# Side-chain swaps in a nanobody designed against AP4A hydrolase

The starting design is a 113-residue nanobody (VHH) modelled against an AP4A hydrolase from the unclassified Microgenomates group. All structures and outcomes described here come from prediction, and none has been measured experimentally.

Target sequence: MRRVFSAGGAVFKIDRGETLWLIYRAKPSELYPEEIWRLPKGVIDQGESTESAAVREVQEETGVKAEVVKKIVDQRLVFKPRGESEKLFKVVSYFLMRGISEPDNPFSGEETAEVAWRSYKEARQRLSYAGEKKVLDLAAQLV

Starting nanobody: DVQLQASGGGSVQAGGSLRLSCVASQNLSVFIGMGWYRQVPGSQRERVALIRGTSTSYAGSVEGRFTISRDNAKNSIYLQMNNLKPEDSAVYYCRARLNYAYWGQGTQVTVSS

The predicted pose of the binder on its target:
């Protein structure tokens, strides 16, 4: 069983007294043509700390520069990716992160079709995966 | 543990062609995916092309001009770059995903007008 190690975050900002959370819509692909909203995350570079990977992946996927506040959870998943014959064991390290700056222009990332800041309720409703909703729930309790 | 060596960069005039090579220390079948990225000083690395199984994808700026391919017998992937433009000038890196992401050392591509 192949193993993959990833890091990412639940990124918040305070806008006029309201806490907003960063989510993004993935670019559709042949294997995943449906609309998918996610927390930013990605594969850790060899030799990179999980915190550094989370900061880098948030910036790569959304254009947002963020700083780590604290660790939320390590999420462990076993699944068979679409179009593959073998199951994958994935560990995602999620961090609570504060947004520091945003890109000046609409962001266009490697797998990112759209970036959005939403209230907790709206972000939770919009996220496509139950596991990421749970991460957001934990993150919101820490803010 | 995973080592990638990129080569094939150089200087070429606009409209020219180059072929980049990336040799892996392991059989390519172990990787979830592989690809080529490029970076101009002061900018973030930009994805150029990905190959995963039989599926390929390209950045819009290179689609139709660049082709990623692989040769499992040589543990290598390639990037055929045709109709090169000055905007394609960058350091090119190969990347492979297994349990982590692994990067090759860069190879410089310079396209003069």
């Amino acid at each position: 069983m192949r193993r993959v190690f990833s890091a990412g975050g639940a990124v918040f900002k305070i806008d006029r007294g309201e806490t907003l959370w960063l989510i993004y819509r993935a670019k559709p692909s042949e294997l995943y043509p449906e609309e998918i909203w996610r927390l930013p995350k990605g594969v850790i570079d060899q030799g990179e700390s999980t915190e550094s990977a989370a900061v880098r992946e948030v910036q790569e996927e959304t254009g947002v520069k963020a700083e780590v506040v604290k660790k939320i959870v390590d999420q462990r998943l076993v699944f068979k990716p679409r179009g593959e014959s073998e199951k994958l064991f994935k560990v995602v390290s999620y961090f609570l992160m504060r947004g520091i700056s945003e890109p000046d222009n609409p962001f266009s990332g490697e797998e990112t079709a759209e970036v959005a800041w939403r209230s907790y309720k709206e972000a939770r409703q919009r996220l496509s995966y139950a596991g990421e909703k749970k991460v957001l729930d934990l993150a919101a309790q820490l803010v | 543990d995973v080592q990638l060596q990129a080569s094939g960069g150089g200087s070429v005039q606009a409209g020219g062609s180059l072929r980049l090579s990336c040799v892996a220390s392991q059989n390519l079948s172990v990787f979830i995916g592989m690809g080529w990225y490029r970076q101009v000083p002061g900018s973030q690395r930009e994805r150029v092309a990905l190959i995963r199984g039989t599926s390929t994808s390209y950045a819009g700026s290179v689609e139709g001009r660049f082709t990623i391919s692989r040769d499992n017998a040589k543990n290598s992937i390639y990037l055929q770059m045709n109709n090169l433009k000055p905007e394609d000038s960058a350091v090119y890196y190969c990347r492979a995903r297994l349990n982590y992401a692994y990067w090759g050392q860069g190879t410089q591509v310079t396209v003069s007008s």

Residues are numbered sequentially along each chain, not by an antibody scheme. In CDR3, Asn99 forms a backbone-to-backbone hydrogen bond with target Phe5, and Ala101 does likewise with target Ile44 and Gln46. Between them, Tyr100 packs against all three of these target residues. Tyr102 rests on target Gln46, and framework Trp103 hydrogen-bonds to target Asp45.

Elsewhere, Ile32 of CDR1 lies against target Arg2 and Leu88, and framework Gln44 against target Gln59. Salt bridges join binder Arg47 to target Glu110 and binder Arg52 to target Glu84.

Each design is built on, and compared with, the best so far, called the incumbent. Swaps always refer to binder residues.

## 1. Phe31Ser, Asn99Trp and Tyr100Trp

With Phe31Ser in CDR1 and Asn99Trp and Tyr100Trp in CDR3, predicted binding is far weaker. The design has no reliable pose, so its contacts cannot be read. Phe31 only grazes target Arg2 in the incumbent, whereas Asn99 and Tyr100 both lie against target Phe5. Adjacent tryptophans may crowd that site, but the swaps cannot be judged separately.

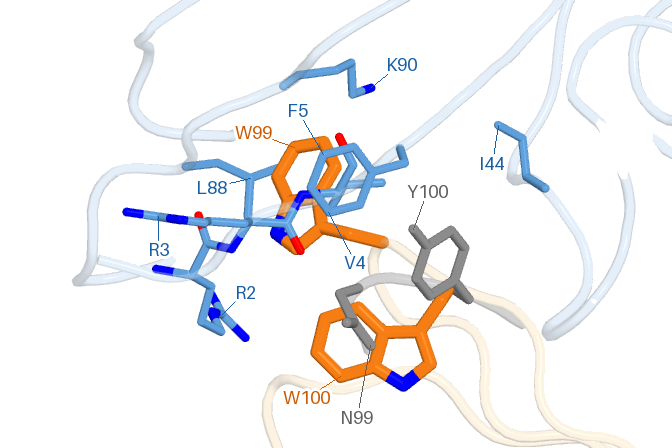
Asn99Trp and Tyr100Trp laid onto the earlier pose, with old side chains in gray, new ones in orange, and target residues, including Arg3, Phe5 and Ile44, in blue. Here and below, any dashes link polar atoms that lie close in one sampled model; only those that persist from model to model count as bonds in the text.

## 2. Val30Phe, Leu98Ile and Tyr100Lys

Combining Val30Phe in CDR1 with Leu98Ile and Tyr100Lys in CDR3 makes predicted binding much weaker. Again no dependable pose emerges. Val30 and Leu98 make only marginal contact in the incumbent, so one suspect is the lysine, which puts a charge where a ring meets hydrophobic target Phe5 and Ile44.

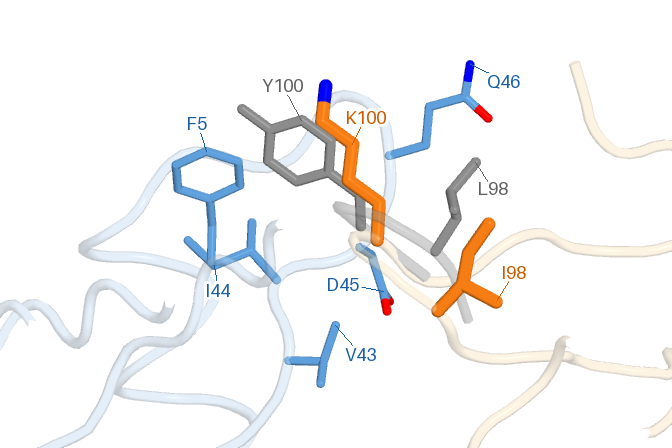
Tyr100Lys and Leu98Ile, with target Phe5, Ile44 and Gln46.

## 3. Asn99Glu

The CDR3 swap Asn99Glu leaves predicted binding essentially unchanged, and the incumbent stays. Glutamate keeps both the backbone hydrogen bond and the packing with target Phe5, although binder Gln44 loses touch with target Gln59. A main-chain bond needs no particular side chain, which may explain the tolerance.

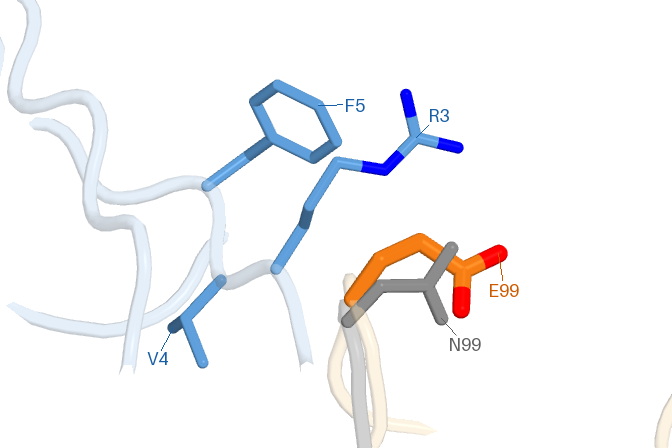
Asn99Glu beside target Arg3, Val4 and Phe5.

## 4. Arg52Gly

Predicted binding is weaker with Arg52Gly in CDR2. The arginine's salt bridge to target Glu84 disappears, and glycine makes no lasting contact in its place. Since this is the only swap, the long, positive side chain appears to be useful here.

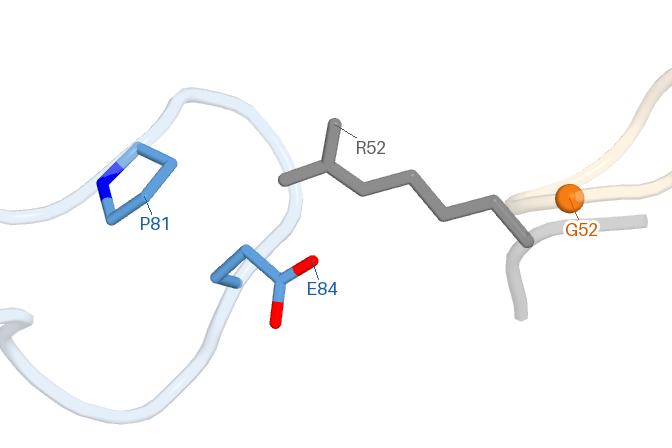
Arg52Gly with target Pro81 and Glu84.

## 5. Arg52Asp, Arg97Tyr and Tyr100Leu

Arg52Asp in CDR2, joined by Arg97Tyr and Tyr100Leu in CDR3, also gives weaker predicted binding. Aspartate replaces the salt bridge with a like charge near target Glu84, a plausible cost given design 4.

Tyr97 packs on target Val43, which arginine only brushes, and Leu100 keeps the tyrosine's packing partners. Binder Arg95 gains a salt bridge to target Asp45 but also approaches the positive target Arg56.

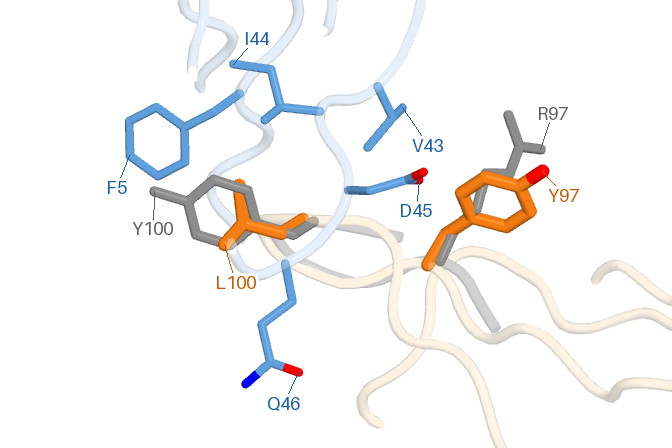
Tyr100Leu and Arg97Tyr, with target Phe5, Val43 and Ile44.

## 6. Leu98Ile, Tyr100Phe and Tyr102Ile

The CDR3 swaps Leu98Ile, Tyr100Phe and Tyr102Ile leave predicted binding far weaker. No trustworthy pose remains to explain why. The design removes the hydroxyl of Tyr100 and the ring that Tyr102 lays on target Gln46. It also adds β-branched side chains, which could alter the loop's shape.

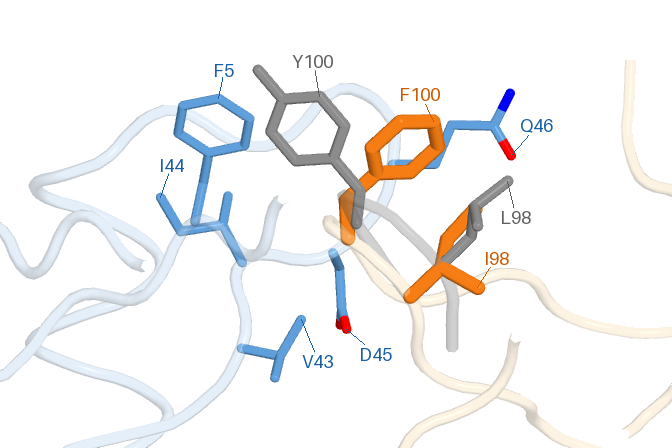
Tyr100Phe and Leu98Ile, with target Phe5, Ile44 and Gln46.

## 7. Ser57Phe

Ser57Phe in CDR2 makes no appreciable difference to predicted binding, so the starting design remains the incumbent. Neither serine nor phenylalanine holds a steady contact with the target, and in this pose the ring has nothing to pack against.

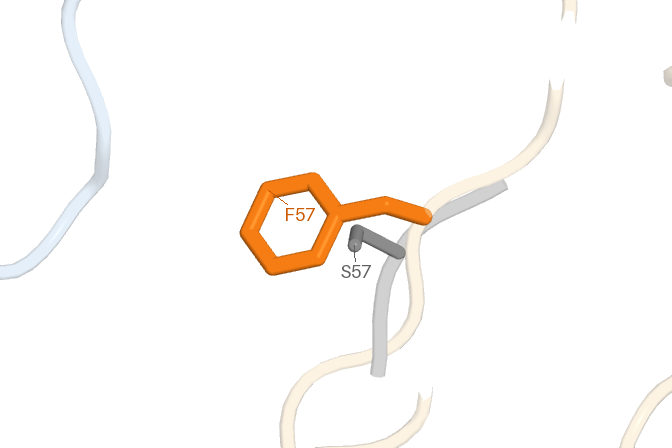
Ser57Phe, with no target residue close enough to be drawn.

## 8. Ser55Thr, Ser57Phe and Ala101Gly

With Ser55Thr and Ser57Phe in CDR2 and Ala101Gly in CDR3, predicted binding is stronger, and this design becomes the incumbent. The pose shifts. Gly101 gives up alanine's packing on target Asp45 but keeps the backbone hydrogen bonds to target Ile44 and Gln46.

The CDR2 positions, previously out of contact, now reach the target: Phe57 packs on its Glu110 and Thr55 grazes its Ser29. Binder Phe31 meets target Gly83 and Glu84, and binder Arg95 forms a salt bridge with target Asp45.

Ser57Phe is not sufficient alone, as design 7 shows. Removing the alanine methyl may let the nanobody settle so that the ring finds a partner, but no design isolates that effect.

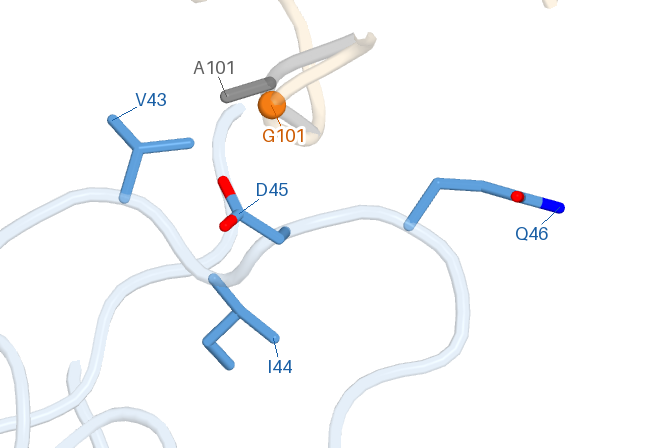
Ala101Gly with target Val43, Ile44, Asp45 and Gln46.

## 9. Leu98Tyr

Leu98Tyr in CDR3 weakens predicted binding. Leucine lightly touches target Arg3, Val4 and Val43, whereas tyrosine packs on target Arg2. Binder Phe31 meanwhile loses its contacts with target Gly83 and Glu84. The larger ring may fit this space less well, despite finding a partner of its own.

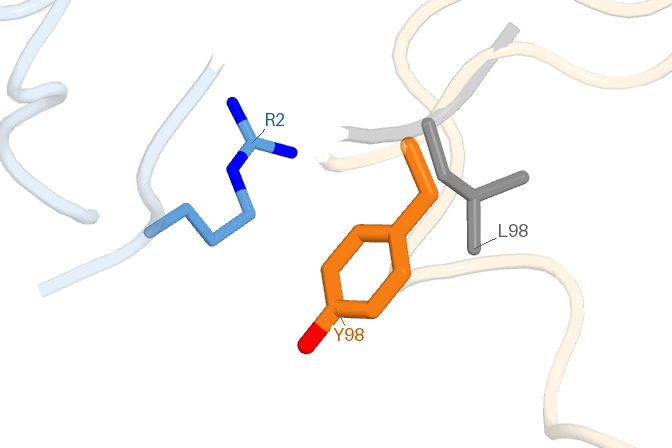
Leu98Tyr with target Arg2.

## 10. Arg97Glu

The CDR3 charge reversal Arg97Glu gives stronger predicted binding and is carried into the new incumbent. Glutamate still packs on target Val43, but arginine's salt bridge to target Glu110 is gone, as are the contacts of binder Phe31 with target Gly83 and Glu84.

The gains lie elsewhere. Binder Val30 makes a backbone hydrogen bond to target Arg2, Ile32 packs on target Val4, and Arg52 packs on target Glu111. The benefit therefore seems indirect, and a salt bridge is not always worth preserving.

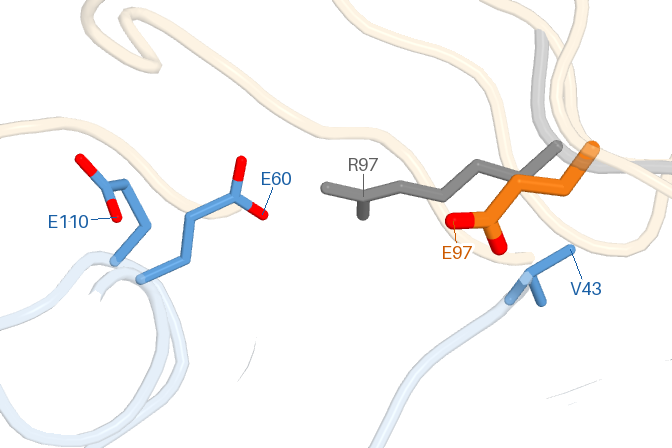
Arg97Glu with target Val43, Glu60 and Glu110.

## 11. Ser29Asn

Predicted binding holds about level with Ser29Asn in CDR1, and the swap is not kept. Both small polar residues merely skim target Arg2, consistent with a peripheral position.

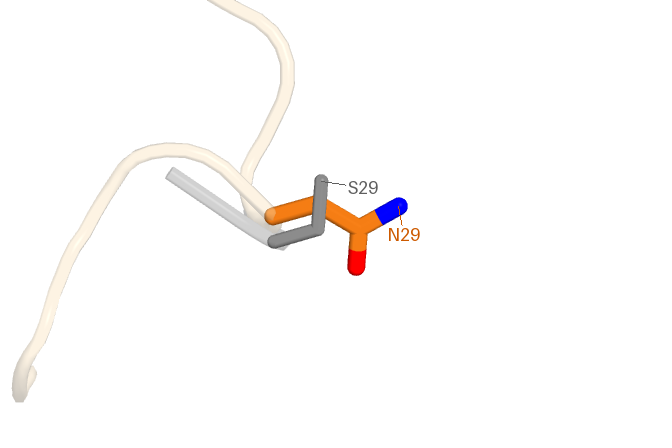
Ser29Asn, with no target residue near enough to be shown.

## 12. Arg52Pro

Arg52Pro in CDR2 results in weaker predicted binding. In the incumbent, Arg52 both packs on target Glu111 and forms a salt bridge with it, while proline hardly reaches that residue. As with glycine and aspartate, losing a positive charge beside a target glutamate is the likely cost.

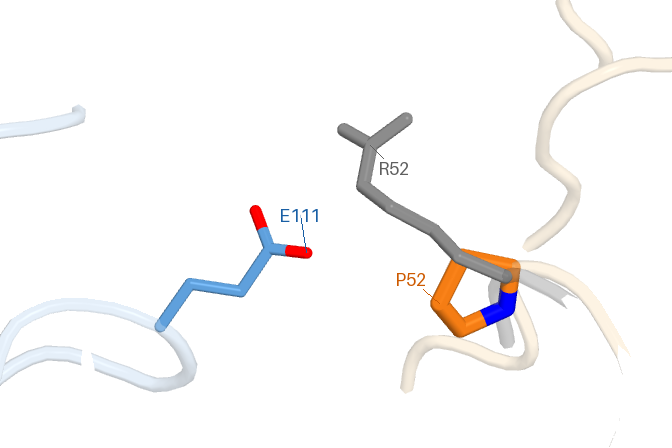
Arg52Pro with target Glu111.

## 13. Ile32Arg

With Ile32Arg in CDR1, predicted binding is about the same, and the incumbent is retained. Isoleucine packs on target Val4. Arginine instead packs on target Leu88 and forms a salt bridge with target Glu84, but it also sits near the like charge of target Lys90. These gains and costs may cancel.

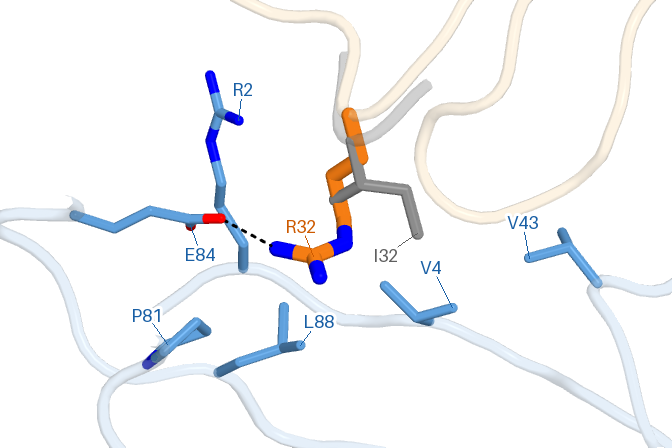
Ile32Arg among target residues including Val4, Glu84 and Leu88.

## 14. Tyr58Phe

Tyr58Phe in CDR2 has little effect on predicted binding and is not adopted. Tyrosine brushes target Lys27 and Glu110, and phenylalanine only the latter. The hydroxyl appears to contribute little.

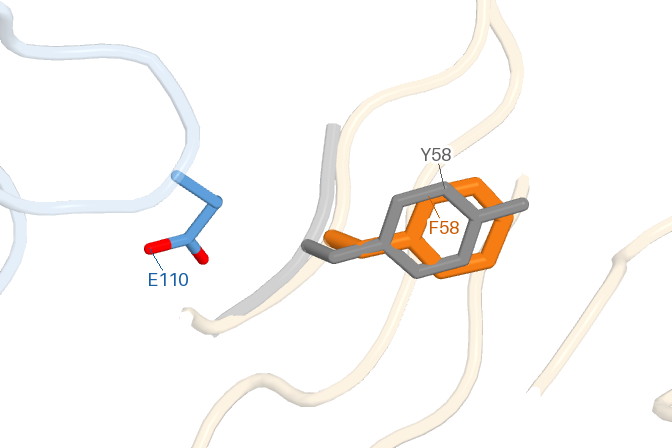
Tyr58Phe with target Glu110.

## 15. Tyr58Asp, Tyr100Arg and Tyr102Glu

Predicted binding is far weaker when Tyr58Asp in CDR2 accompanies Tyr100Arg and Tyr102Glu in CDR3. The contacts do not explain the drop. Asp58 remains marginal, Glu102 still packs on target Gln46, and Arg100 adds target Asp45 to the tyrosine's partners. Binder Asn99 even gains a hydrogen bond to the backbone of target Arg3.

Charged side chains are costly to remove from water, so they may substitute poorly for rings even when they touch the same residues.

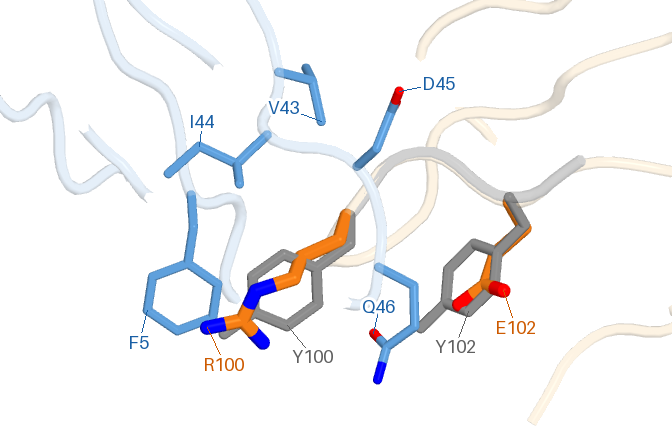
Tyr100Arg and Tyr102Glu, with target Phe5, Ile44, Asp45 and Gln46.

## 16. Thr55Val, Tyr58Leu and Glu97Leu

Thr55Val and Tyr58Leu in CDR2, together with Glu97Leu in CDR3, yield weaker predicted binding. Thr55 packs on target Ser29 in the incumbent, but valine only grazes it. Leu58 stays peripheral, and Leu97 still packs on target Val43.

Binder Arg52 loses its packing on target Glu111, and binder Arg95 exchanges a hydrogen bond to the backbone of target Val43 for a salt bridge with target Glu57. The polar groups removed may help position these arginines, though no single swap can be blamed.

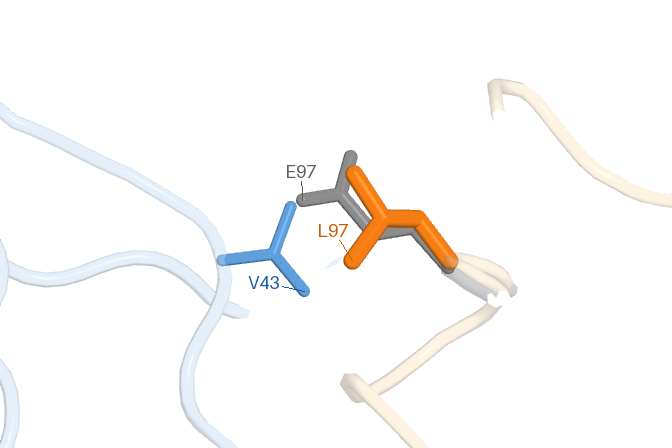
Glu97Leu with target Val43.

## 17. Asn99Phe

Asn99Phe in CDR3 makes predicted binding weaker. Phenylalanine keeps the backbone hydrogen bond and packing with target Phe5 and adds packing on target Arg3, so the contacts give no obvious reason. Since glutamate is tolerated in design 3, this position may prefer a polar side chain to a bulky hydrophobic ring.

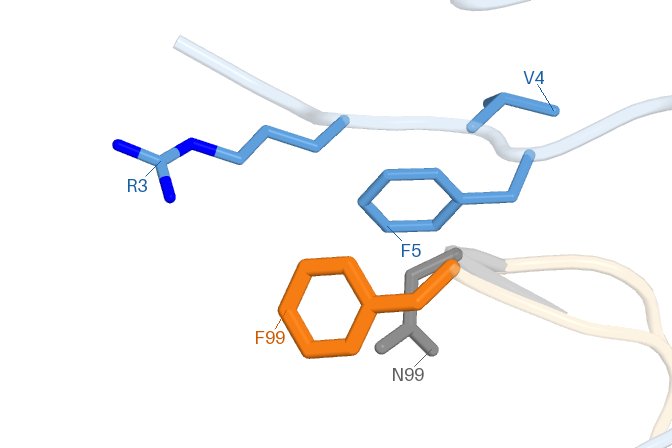
Asn99Phe beside target Arg3, Val4 and Phe5.

## 18. Phe57Leu, Asn99Gln and Gly101Lys

With Phe57Leu in CDR2 and Asn99Gln and Gly101Lys in CDR3, predicted binding is much weaker. The pose moves, and Leu57 loses the ring's packing on target Glu110 and Glu111. Gln99 and Lys101 preserve the backbone hydrogen bonds, with Gln99 also packing on target Arg3. The lysine packs on target Val43 and Asp45 and pairs with target Glu57, but lies near target Arg56.

Binder Arg47 loses its salt bridge to target Glu61, Val30 loses its hydrogen bond to target Arg2, and Ile32 moves from target Val4 to Arg2. A long side chain at 101 may pry the nanobody out of position, although the other swaps could contribute.

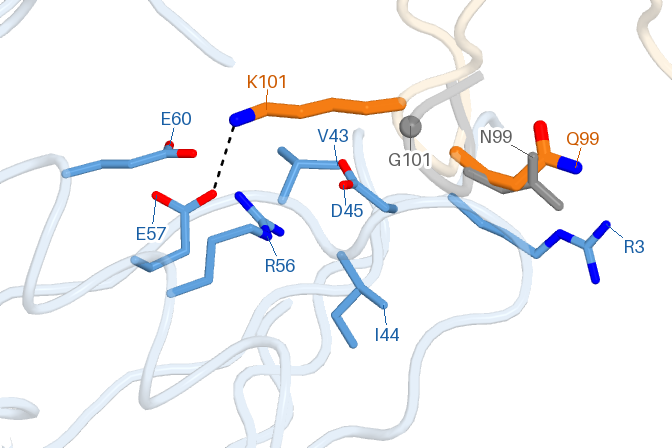
Gly101Lys and Asn99Gln, with target residues including Arg3, Asp45, Arg56 and Glu57.

## The final design and what the target favors

Design 10 is the best overall, carrying Ser55Thr, Ser57Phe, Arg97Glu and Ala101Gly. Its predicted binding is far stronger than that of the starting design, and its interface is modelled with confidence.

Final nanobody: DVQLQASGGGSVQAGGSLRLSCVASQNLSVFIGMGWYRQVPGSQRERVALIRGTTTFYAGSVEGRFTISRDNAKNSIYLQMNNLKPEDSAVYYCRAELNYGYWGQGTQVTVSS

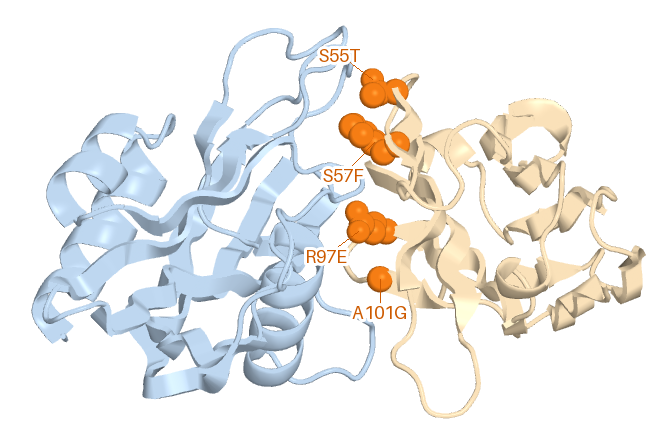
The whole final complex, with the target in pale blue, the binder in pale orange, and side chains that differ from the start as orange spheres.

The predictions favor a CDR3 whose backbone bonds to target Phe5, Ile44 and Gln46, with a polar residue at binder position 99 and glycine at 101. Tyr100 and Tyr102 supply packing. Every design replacing either has weaker predicted binding, although each also carries other swaps. Binder Arg95 and Trp103 engage target Asp45, and glutamate is preferred to arginine at binder position 97.

The target's acidic patch appears to favor positive charge and broad packing surfaces. Binder Arg47 forms salt bridges with target Glu61, Glu110 and Glu111, and binder Arg52 with target Glu111. Phe57 covers target Glu110 and Glu111, supported by binder Leu50 and Ala59, while Thr55 rests on target Ser29. Binder positions 29, 32 and 58 tolerate the single swaps tried.

The predictions argue against removing Arg52, placing tyrosine at 98 or phenylalanine at 99, and, less certainly, introducing charged side chains at binder positions 100 to 102.